# Side-chain replacements in a nanobody against an Enterococcus DUF1722 protein

Target, a DUF1722 domain-containing protein from Enterococcus (possibly one domain of it): MPVDESLKVFQLSWAYHKYWVMLHSQQAYEEIRHLAKGNKWNLEKQRRYEAILMECQQVRPTRGSIINTALHIWGYFKKEATIEEKKEFFALLEPQEIELNKVLDKLEKLSSKYKNRYLIDSKIFEKNSR

Starting nanobody (VHH): QVQLVESGGGLVQAGDSLRLSCAASGRTDDLPFSGWFRQALGKEREFVAVIIWKGGITYYTDSVKGRFTISRDNAKNTVYLQMNSLKPEDTAVYYCARTSSIFSIVFNSPLAYIYWGQGTQVTVSS

Folding the sequences together gives this model.
């Protein structure tokens, strides 16, 4: 059967927000994944999805959430990245206090270099969303 | 303030093509979503297409898929709607709209968009 248009709208929205949500809350990330399962997208799921996104705005990233999210995004480049790019990326994760903007700027540059449109268009790389 | 100015509308025959333009002036670096909407006489404003500026990801309402193409030119701060194989039911006022990532959760809703153009009429006769 054809995919419901509201489900397709959610799927694009989720692809845009996914790594931003992961950065802020693994619990929120997992809850949205569970909402996305099932037969049909409906108003109740839409309202819950929107509420989760608003709640994420209030949760600060931790060192653990930064590393987890950075490694998931890095996975897109693992096969193509140069030895130098790998060294530079992992060096950014070593400090006890990670400079989030430097990590995200590096990953954004890799996304542009390797032409990953979905990462380029992700909320996580927008300066105002961090 | 951001201003959006549409151009390129007109009267055409079924099967013809038109290209709409929407030039933005003002500061748009925090407005990564641009969309096209249309409103036929006596109907509510409906979603046509959206583009995310940085990477160019697009989405279209089903009735225009394969016929319409949204695109952008970053240097000119302009978004386009190429409309091919026009049908009488495409007759409407076409609006461009632009919004920030804060409001983009429901990108196919007119309520998600902060800035709107004045509209340009497209009329398709048989």
């Amino acid at each position: 059967m054809p995919v419901d248009e509201s489900l397709k709208v959610f799927q694009l929205s989720w692809a845009y927000h996914k790594y931003w949500v992961m950065l802020h809350s693994q619990q929120a990330y997992e809850e949205i994944r569970h909402l996305a399962k099932g037969n049909k997208w409906n108003l109740e799921k839409q309202r819950r999805y929107e509420a989760i996104l608003m709640e994420c705005q209030q949760v600060r990233p931790t060192r653990g959430s930064i590393i987890n999210t950075a490694l998931h995004i890095w996975g897109y480049f693992k096969k193509e990245a140069t030895i130098e790019e790998k060294k530079e990326f992992f060096a950014l994760l070593e400090p006890q206090e990670i400079e989030l903007n430097k990590v995200l700027d590096k990953l954004e540059k890799l996304s542009s270099k390797y032409k990953n449109r979905y990462l380029i268009d992700s909320k996580i790389f927008e300066k105002n969303s961090r | 303030q951001v201003q959006l100015v549409e151009s390129g509308g007109g009267l055409v025959q079924a099967g013809d093509s038109l290209r709409l333009s929407c030039a933005a002036s003002g500061r748009t670096d925090d407005l990564p979503f641009s969309g096209w909407f249309r409103q036929a006489l006596g109907k509510e404003r409906e979603f046509v297409a959206v583009i995310i500026w940085k990477g160019g990801i697009t989405y279209y309402t089903d009735s225009v898929k394969g016929r319409f193409t949204i695109s952008r030119d970053n240097a000119k701060n302009t978004v386009y709607l190429q409309m091919n194989s026009l049908k009488p039911e495409d007759t409407a006022v076409y609006y461009c709209a632009r919004t920030s990532s804060i409001f983009s959760i429901v990108f196919n809703s007119p309520l998600a968009y902060i800035y709107w153009g004045q509209g340009t009429q497209v009329t398709v006769s048989s």

The site combines helices and loops. The target's helices present V9, L12, S13 and Y16, along with Y49, E50 and L53, while its loops supply the charged R117, D121 and E126. Numbering is sequential along each chain and follows no antibody scheme.

Nothing here is measured: all structures and binding outcomes are computational predictions. Each candidate is built on the current lead, initially the starting nanobody.

## 1. I105L and F107Y

One would expect the I105L/F107Y candidate to bind much more weakly than the current lead. In the lead's CDR3, I105 packs against target Y49, E50 and L53 and makes a backbone hydrogen bond to S13, while F107 rests on V9 and L12. The candidate cannot be docked reliably. Shifted branching at 105 or a hydroxyl beside nonpolar residues at 107 could disturb the fit, but the effects cannot be separated.

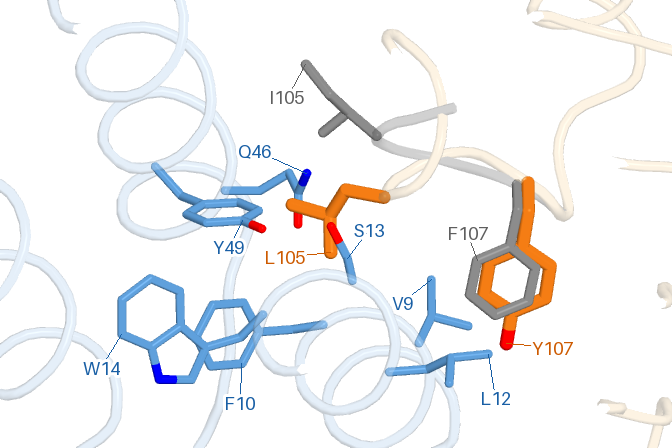
I105L and F107Y laid onto the earlier pose near target V9, L12, S13 and Y49, with old side chains gray, new ones orange and target residues blue. Here and below, any dashes link polar atoms that lie close in one sampled model; the text follows the consensus of the predictions, so the two can differ.

## 2. I105R

For I105R, the predicted binding verdict is strongly unfavorable. Isoleucine's contacts with target Y49, E50 and L53 give way to an uncertain pose. Although E50 could in principle pair with arginine, the result suggests that this spot suits a compact hydrocarbon better than a long, charged chain.

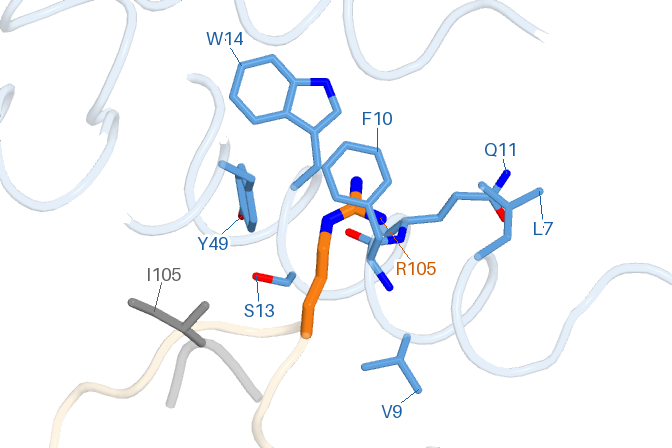
I105R superimposed on the earlier pose, near target F10, S13, W14 and Y49.

## 3. F33I

With F33I in place, the binder is predicted to outperform the current lead. This CDR1 position packs against target Y16 with either side chain, so the visible differences lie elsewhere. Binder I52 now reaches Y16, S101 packs against E126 and F107 meets S13, while I105 loses Y49 and F107 loses V9. The smaller isoleucine may let neighboring loops settle around Y16 while keeping a nonpolar surface against it. F33I is carried forward.

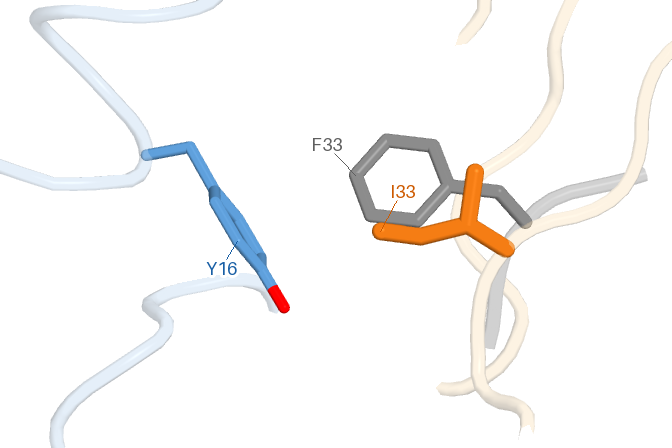
F33I beside target Y16.

## 4. D30F and S104H

Compared with the current lead, D30F with S104H is expected to bind far less tightly. Binder D30 in CDR1 only grazes target N128, and S104 in CDR3 lightly brushes Y16 and H17. With both enlarged to rings, no dependable pose emerges. A light contact need not mean spare room, and crowding is plausible at either position.

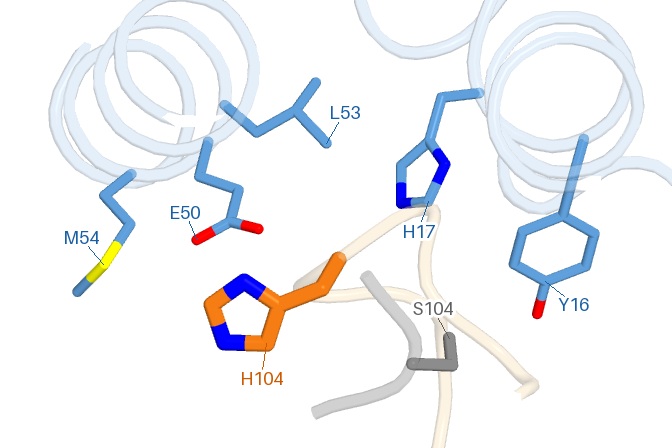
S104H placed on the earlier pose, near target Y16, H17, E50 and L53.

## 5. Y59F and V106Y

The computed verdict on Y59F with V106Y is heavily unfavorable. In the lead, CDR2 residue Y59 lies across target K8, V9 and L12, and CDR3 residue V106 packs against E50. The candidate's placement is uncertain. Losing the hydroxyl at 59 may matter, as may the much bulkier side chain at 106, but neither is tested alone.

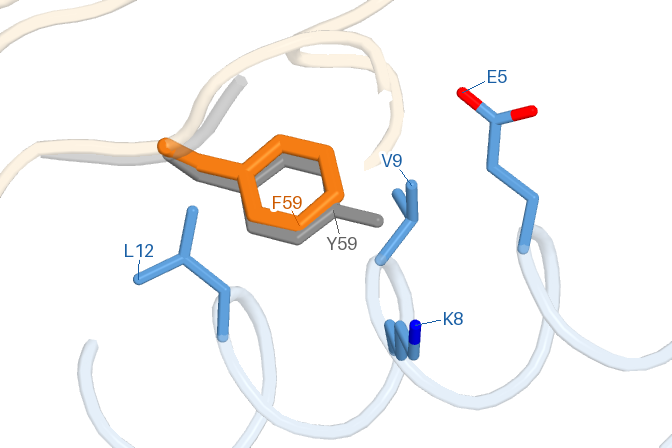
Y59F with target E5, K8, V9 and L12.

## 6. I52T and W53R

Carrying I52T and W53R, the binder outperforms the current lead in the prediction. Both positions are in CDR2. T52 keeps isoleucine's packing against target Y16 and D121 and adds a hydrogen bond to D121. W53 hardly reaches D121, whereas R53 forms a salt bridge with E126.

Nearby, binder K54 gains packing and a backbone hydrogen bond with D121, and I57 gains L12, while G55, G56 and I57 lose contact with R117. A hydroxyl and a positive charge both suit these acidic target residues, which probably explains the gain, though their shares are unknown. Both replacements join the lead.

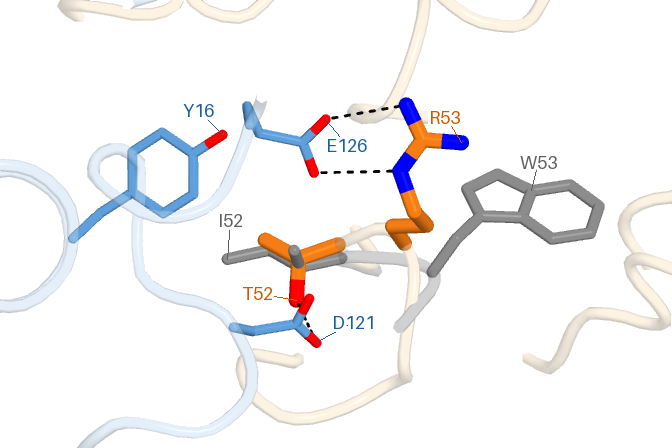
I52T and W53R with target Y16, D121 and E126.

## 7. K54R

One would expect the K54R candidate to bind about as tightly as the current lead. In CDR2, K54 forms a salt bridge with target E108, packs against I120 and D121, and makes a backbone hydrogen bond to D121. Arginine keeps most of this, adding a salt bridge to D121 and a backbone hydrogen bond to R117. The extra contacts bring no evident benefit, so either long, positive side chain seems adequate. The lead keeps K54.

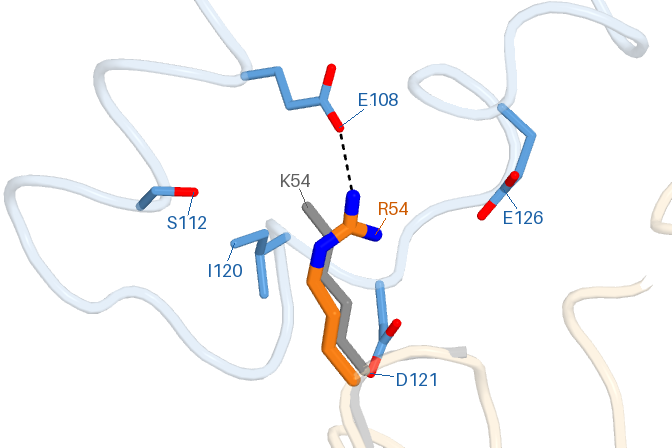
K54R near target E108, I120 and D121.

## 8. D29E and G56N

Looking at D29E with G56N, the modelled binding verdict is very unfavorable. In CDR1, D29's faint contact with target E126 gives way to no consistent contact for E29. In CDR2, N56 retains glycine's backbone hydrogen bond to D121 and adds packing against R117, I120 and D121. Binder framework residue D62 also comes close to the like-charged target E5. That repulsion, or loss of glycine's backbone freedom, might outweigh the added packing, but neither replacement can be singled out.

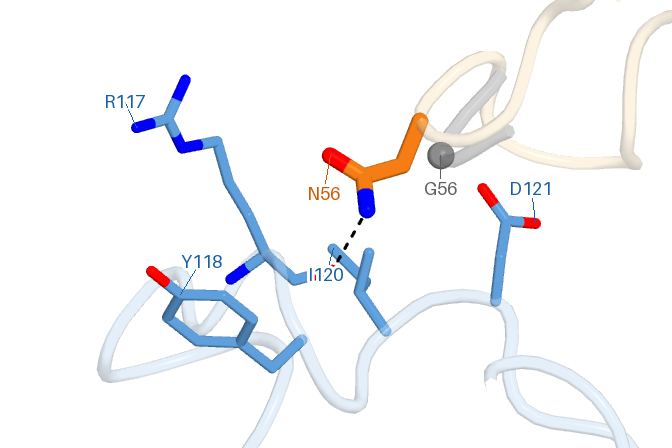
G56N beside target R117, Y118, I120 and D121.

## 9. I57Q and I102T

With I57Q and I102T, the binder is predicted to fall far short of the current lead. CDR2 residue I57 packs against target L12 and Y16, whereas glutamine keeps only L12. In CDR3, I102 skims target Q57, K123 and N128, and threonine loses N128. Binder S104 gains a backbone hydrogen bond to H17, but D62 again approaches target E5. Both replacements make a hydrophobic position polar, and poorer cover of Y16 is one possible cost.

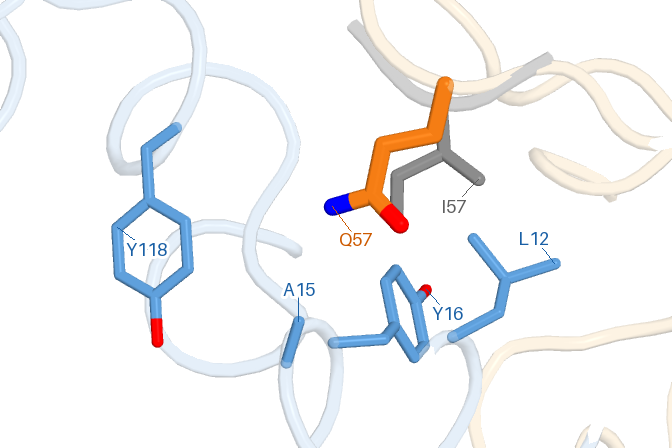
I57Q near target L12, A15, Y16 and Y118.

## 10. Y59K

Y59K is expected to weaken binding greatly relative to the current lead. Tyrosine spans target K8, V9 and L12, while the lysine candidate finds no reliable pose. This replacement stands alone, so the loss traces to position 59. Lysine probably cannot reproduce the ring's broad packing surface, and it may put a positive charge near K8.

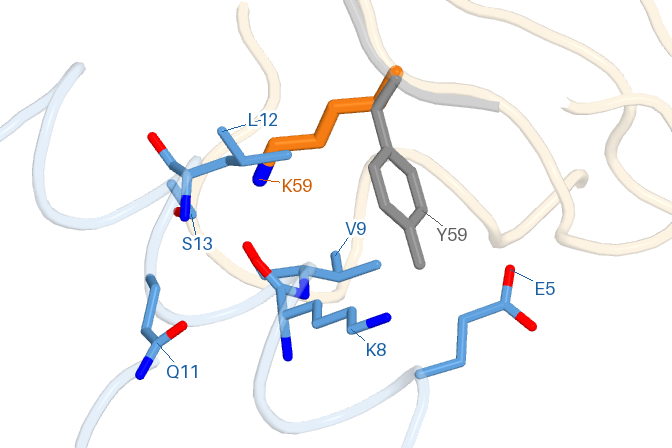
Y59K overlaid on the earlier pose, near target E5, K8, V9 and L12.

## 11. P32D and Y59G

For P32D with Y59G, the predicted verdict is sharply unfavorable. In CDR1, P32 packs against target E126, while D32 instead hydrogen-bonds to Y16 and forms a salt bridge with K123. Glycine at 59 reduces tyrosine's packing on K8, V9 and L12 to a faint touch on L12. Binder V106 gains Q46 and N108 gains M1, yet the new contacts do not compensate. The missing ring is a likely cause, although losing proline's rigidity could also contribute.

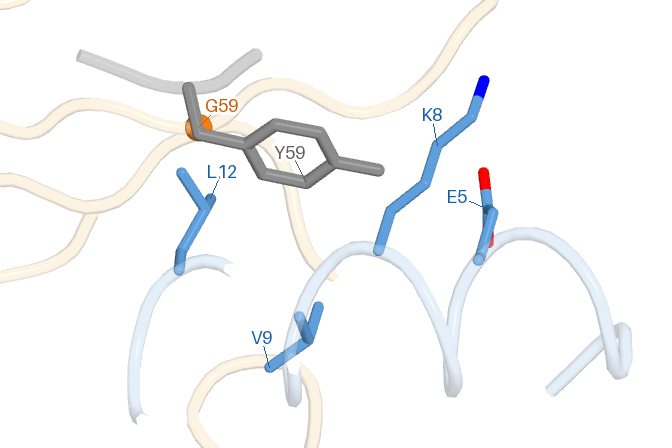
Y59G with target E5, K8, V9 and L12.

## 12. I102V and S104A

With I102V and S104A in place, the binder is computed to outperform the current lead. In CDR3, V102 skims target Q57, K123 and N128 just as isoleucine does. A104 keeps serine's light touch on Y16 and H17 but no longer reaches S13. These contacts do not explain the gain. Trimming a methyl group and a hydroxyl may ease the loop's fit. Both replacements are carried forward.

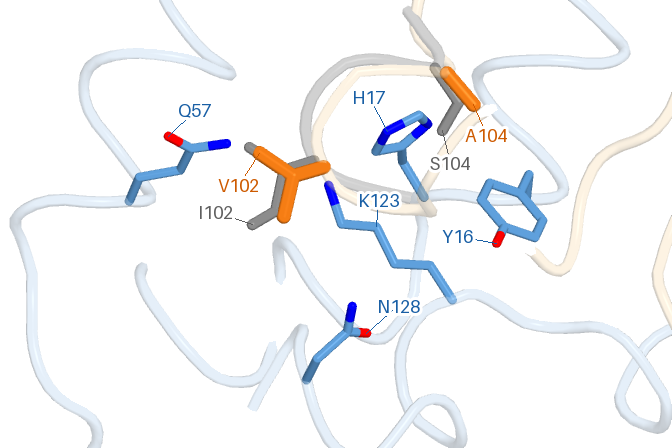
I102V and S104A near target Y16, H17, Q57, K123 and N128.

## 13. D29V

One would expect the D29V candidate to bind roughly as well as the current lead. Aspartate and valine both make only marginal contact with target E126. Removing the negative charge has no clear effect, consistent with this CDR1 position lying at the edge of the interface. The lead keeps D29.

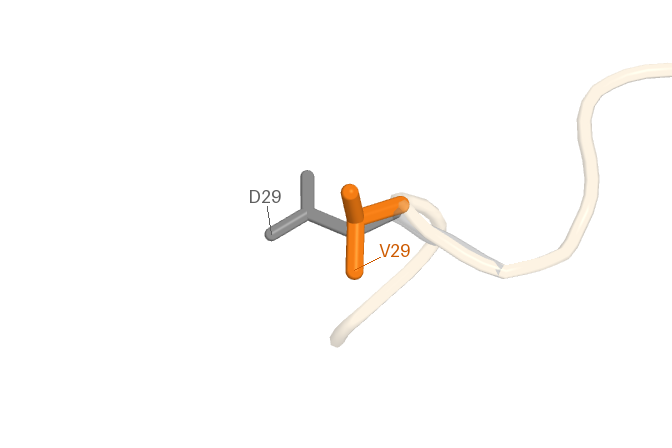
D29V, with no target residue close enough to be drawn.

## 14. T52V and Y59D

Looking at T52V with Y59D, the computed verdict is decidedly unfavorable. V52 still packs against target D121 but lacks threonine's hydrogen bond. D59 retains L12 while giving up K8 and V9. Binder K54 also loses its packing on D121, and F107 loses S13. Either the missing hydroxyl or the exchange of a broad ring for a short acid could be responsible, and both may contribute.

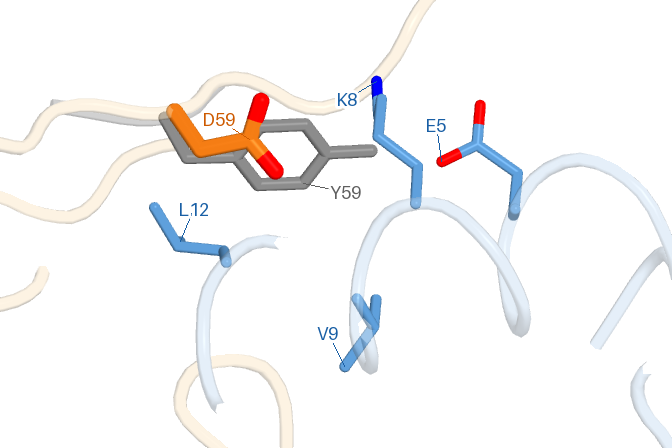
Y59D beside target E5, K8, V9 and L12.

## 15. G55R

With G55R, the binder is predicted to underperform the current lead by a wide margin. The backbone of G55 in CDR2 hydrogen-bonds to target R117 and D121, and the arginine candidate has no trustworthy pose. This close approach may require glycine's small size or flexibility, and arginine could also be repelled by R117.

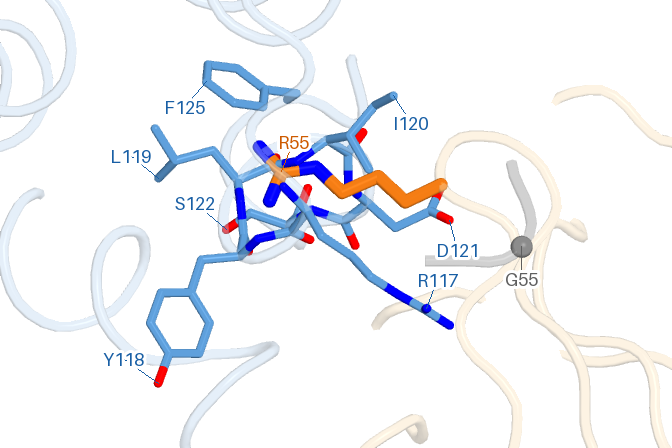
G55R mapped onto the earlier pose, near target R117, Y118, I120 and D121.

## The final lead

The best design is candidate 12, which carries F33I, I52T, W53R, I102V and S104A. It is predicted to bind far better than the starting nanobody, and its interface is modelled with confidence.

Final sequence: QVQLVESGGGLVQAGDSLRLSCAASGRTDDLPISGWFRQALGKEREFVAVITRKGGITYYTDSVKGRFTISRDNAKNTVYLQMNSLKPEDTAVYYCARTSSVFAIVFNSPLAYIYWGQGTQVTVSS

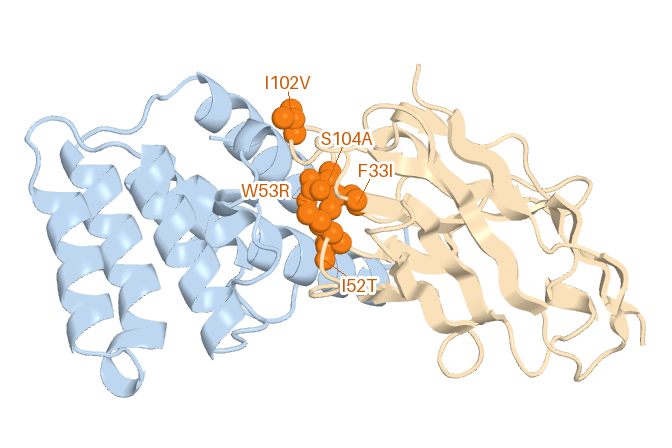
The final complex, with the target pale blue, the binder pale orange and side chains that differ from the start shown as orange spheres.

## What this target wants from a binder

On the helices, the predictions favor well-fitted nonpolar and aromatic side chains: binder Y59 across target K8, V9 and L12, I33 and I57 against Y16, F107 on L12, S13 and Y16, and I105 against E50 and L53. Single replacements support the choices at 33, 59 and 105, while the evidence for 57 and 107 comes from pairs.

Toward the target's acidic residues, they favor hydrogen-bond donors and positive charge in CDR2: T52 for D121, R53 for E126, and lysine or arginine at 54 for E108. G55 and G56 supply backbone hydrogen bonds to D121. In CDR3, S101 links Y16, K123, E126 and N128, though it is never varied, and the small V102 and A104 are favored together.

The predictions argue against long positive side chains at binder positions 55, 59 and 105. Every candidate that replaces Y59 fares much worse, and added bulk at 30, 56, 104 or 106 is suspect, though tested only in pairs. Throughout, the predictions favor preserving the close fit, since extra contacts alone do not ensure tighter modelled binding.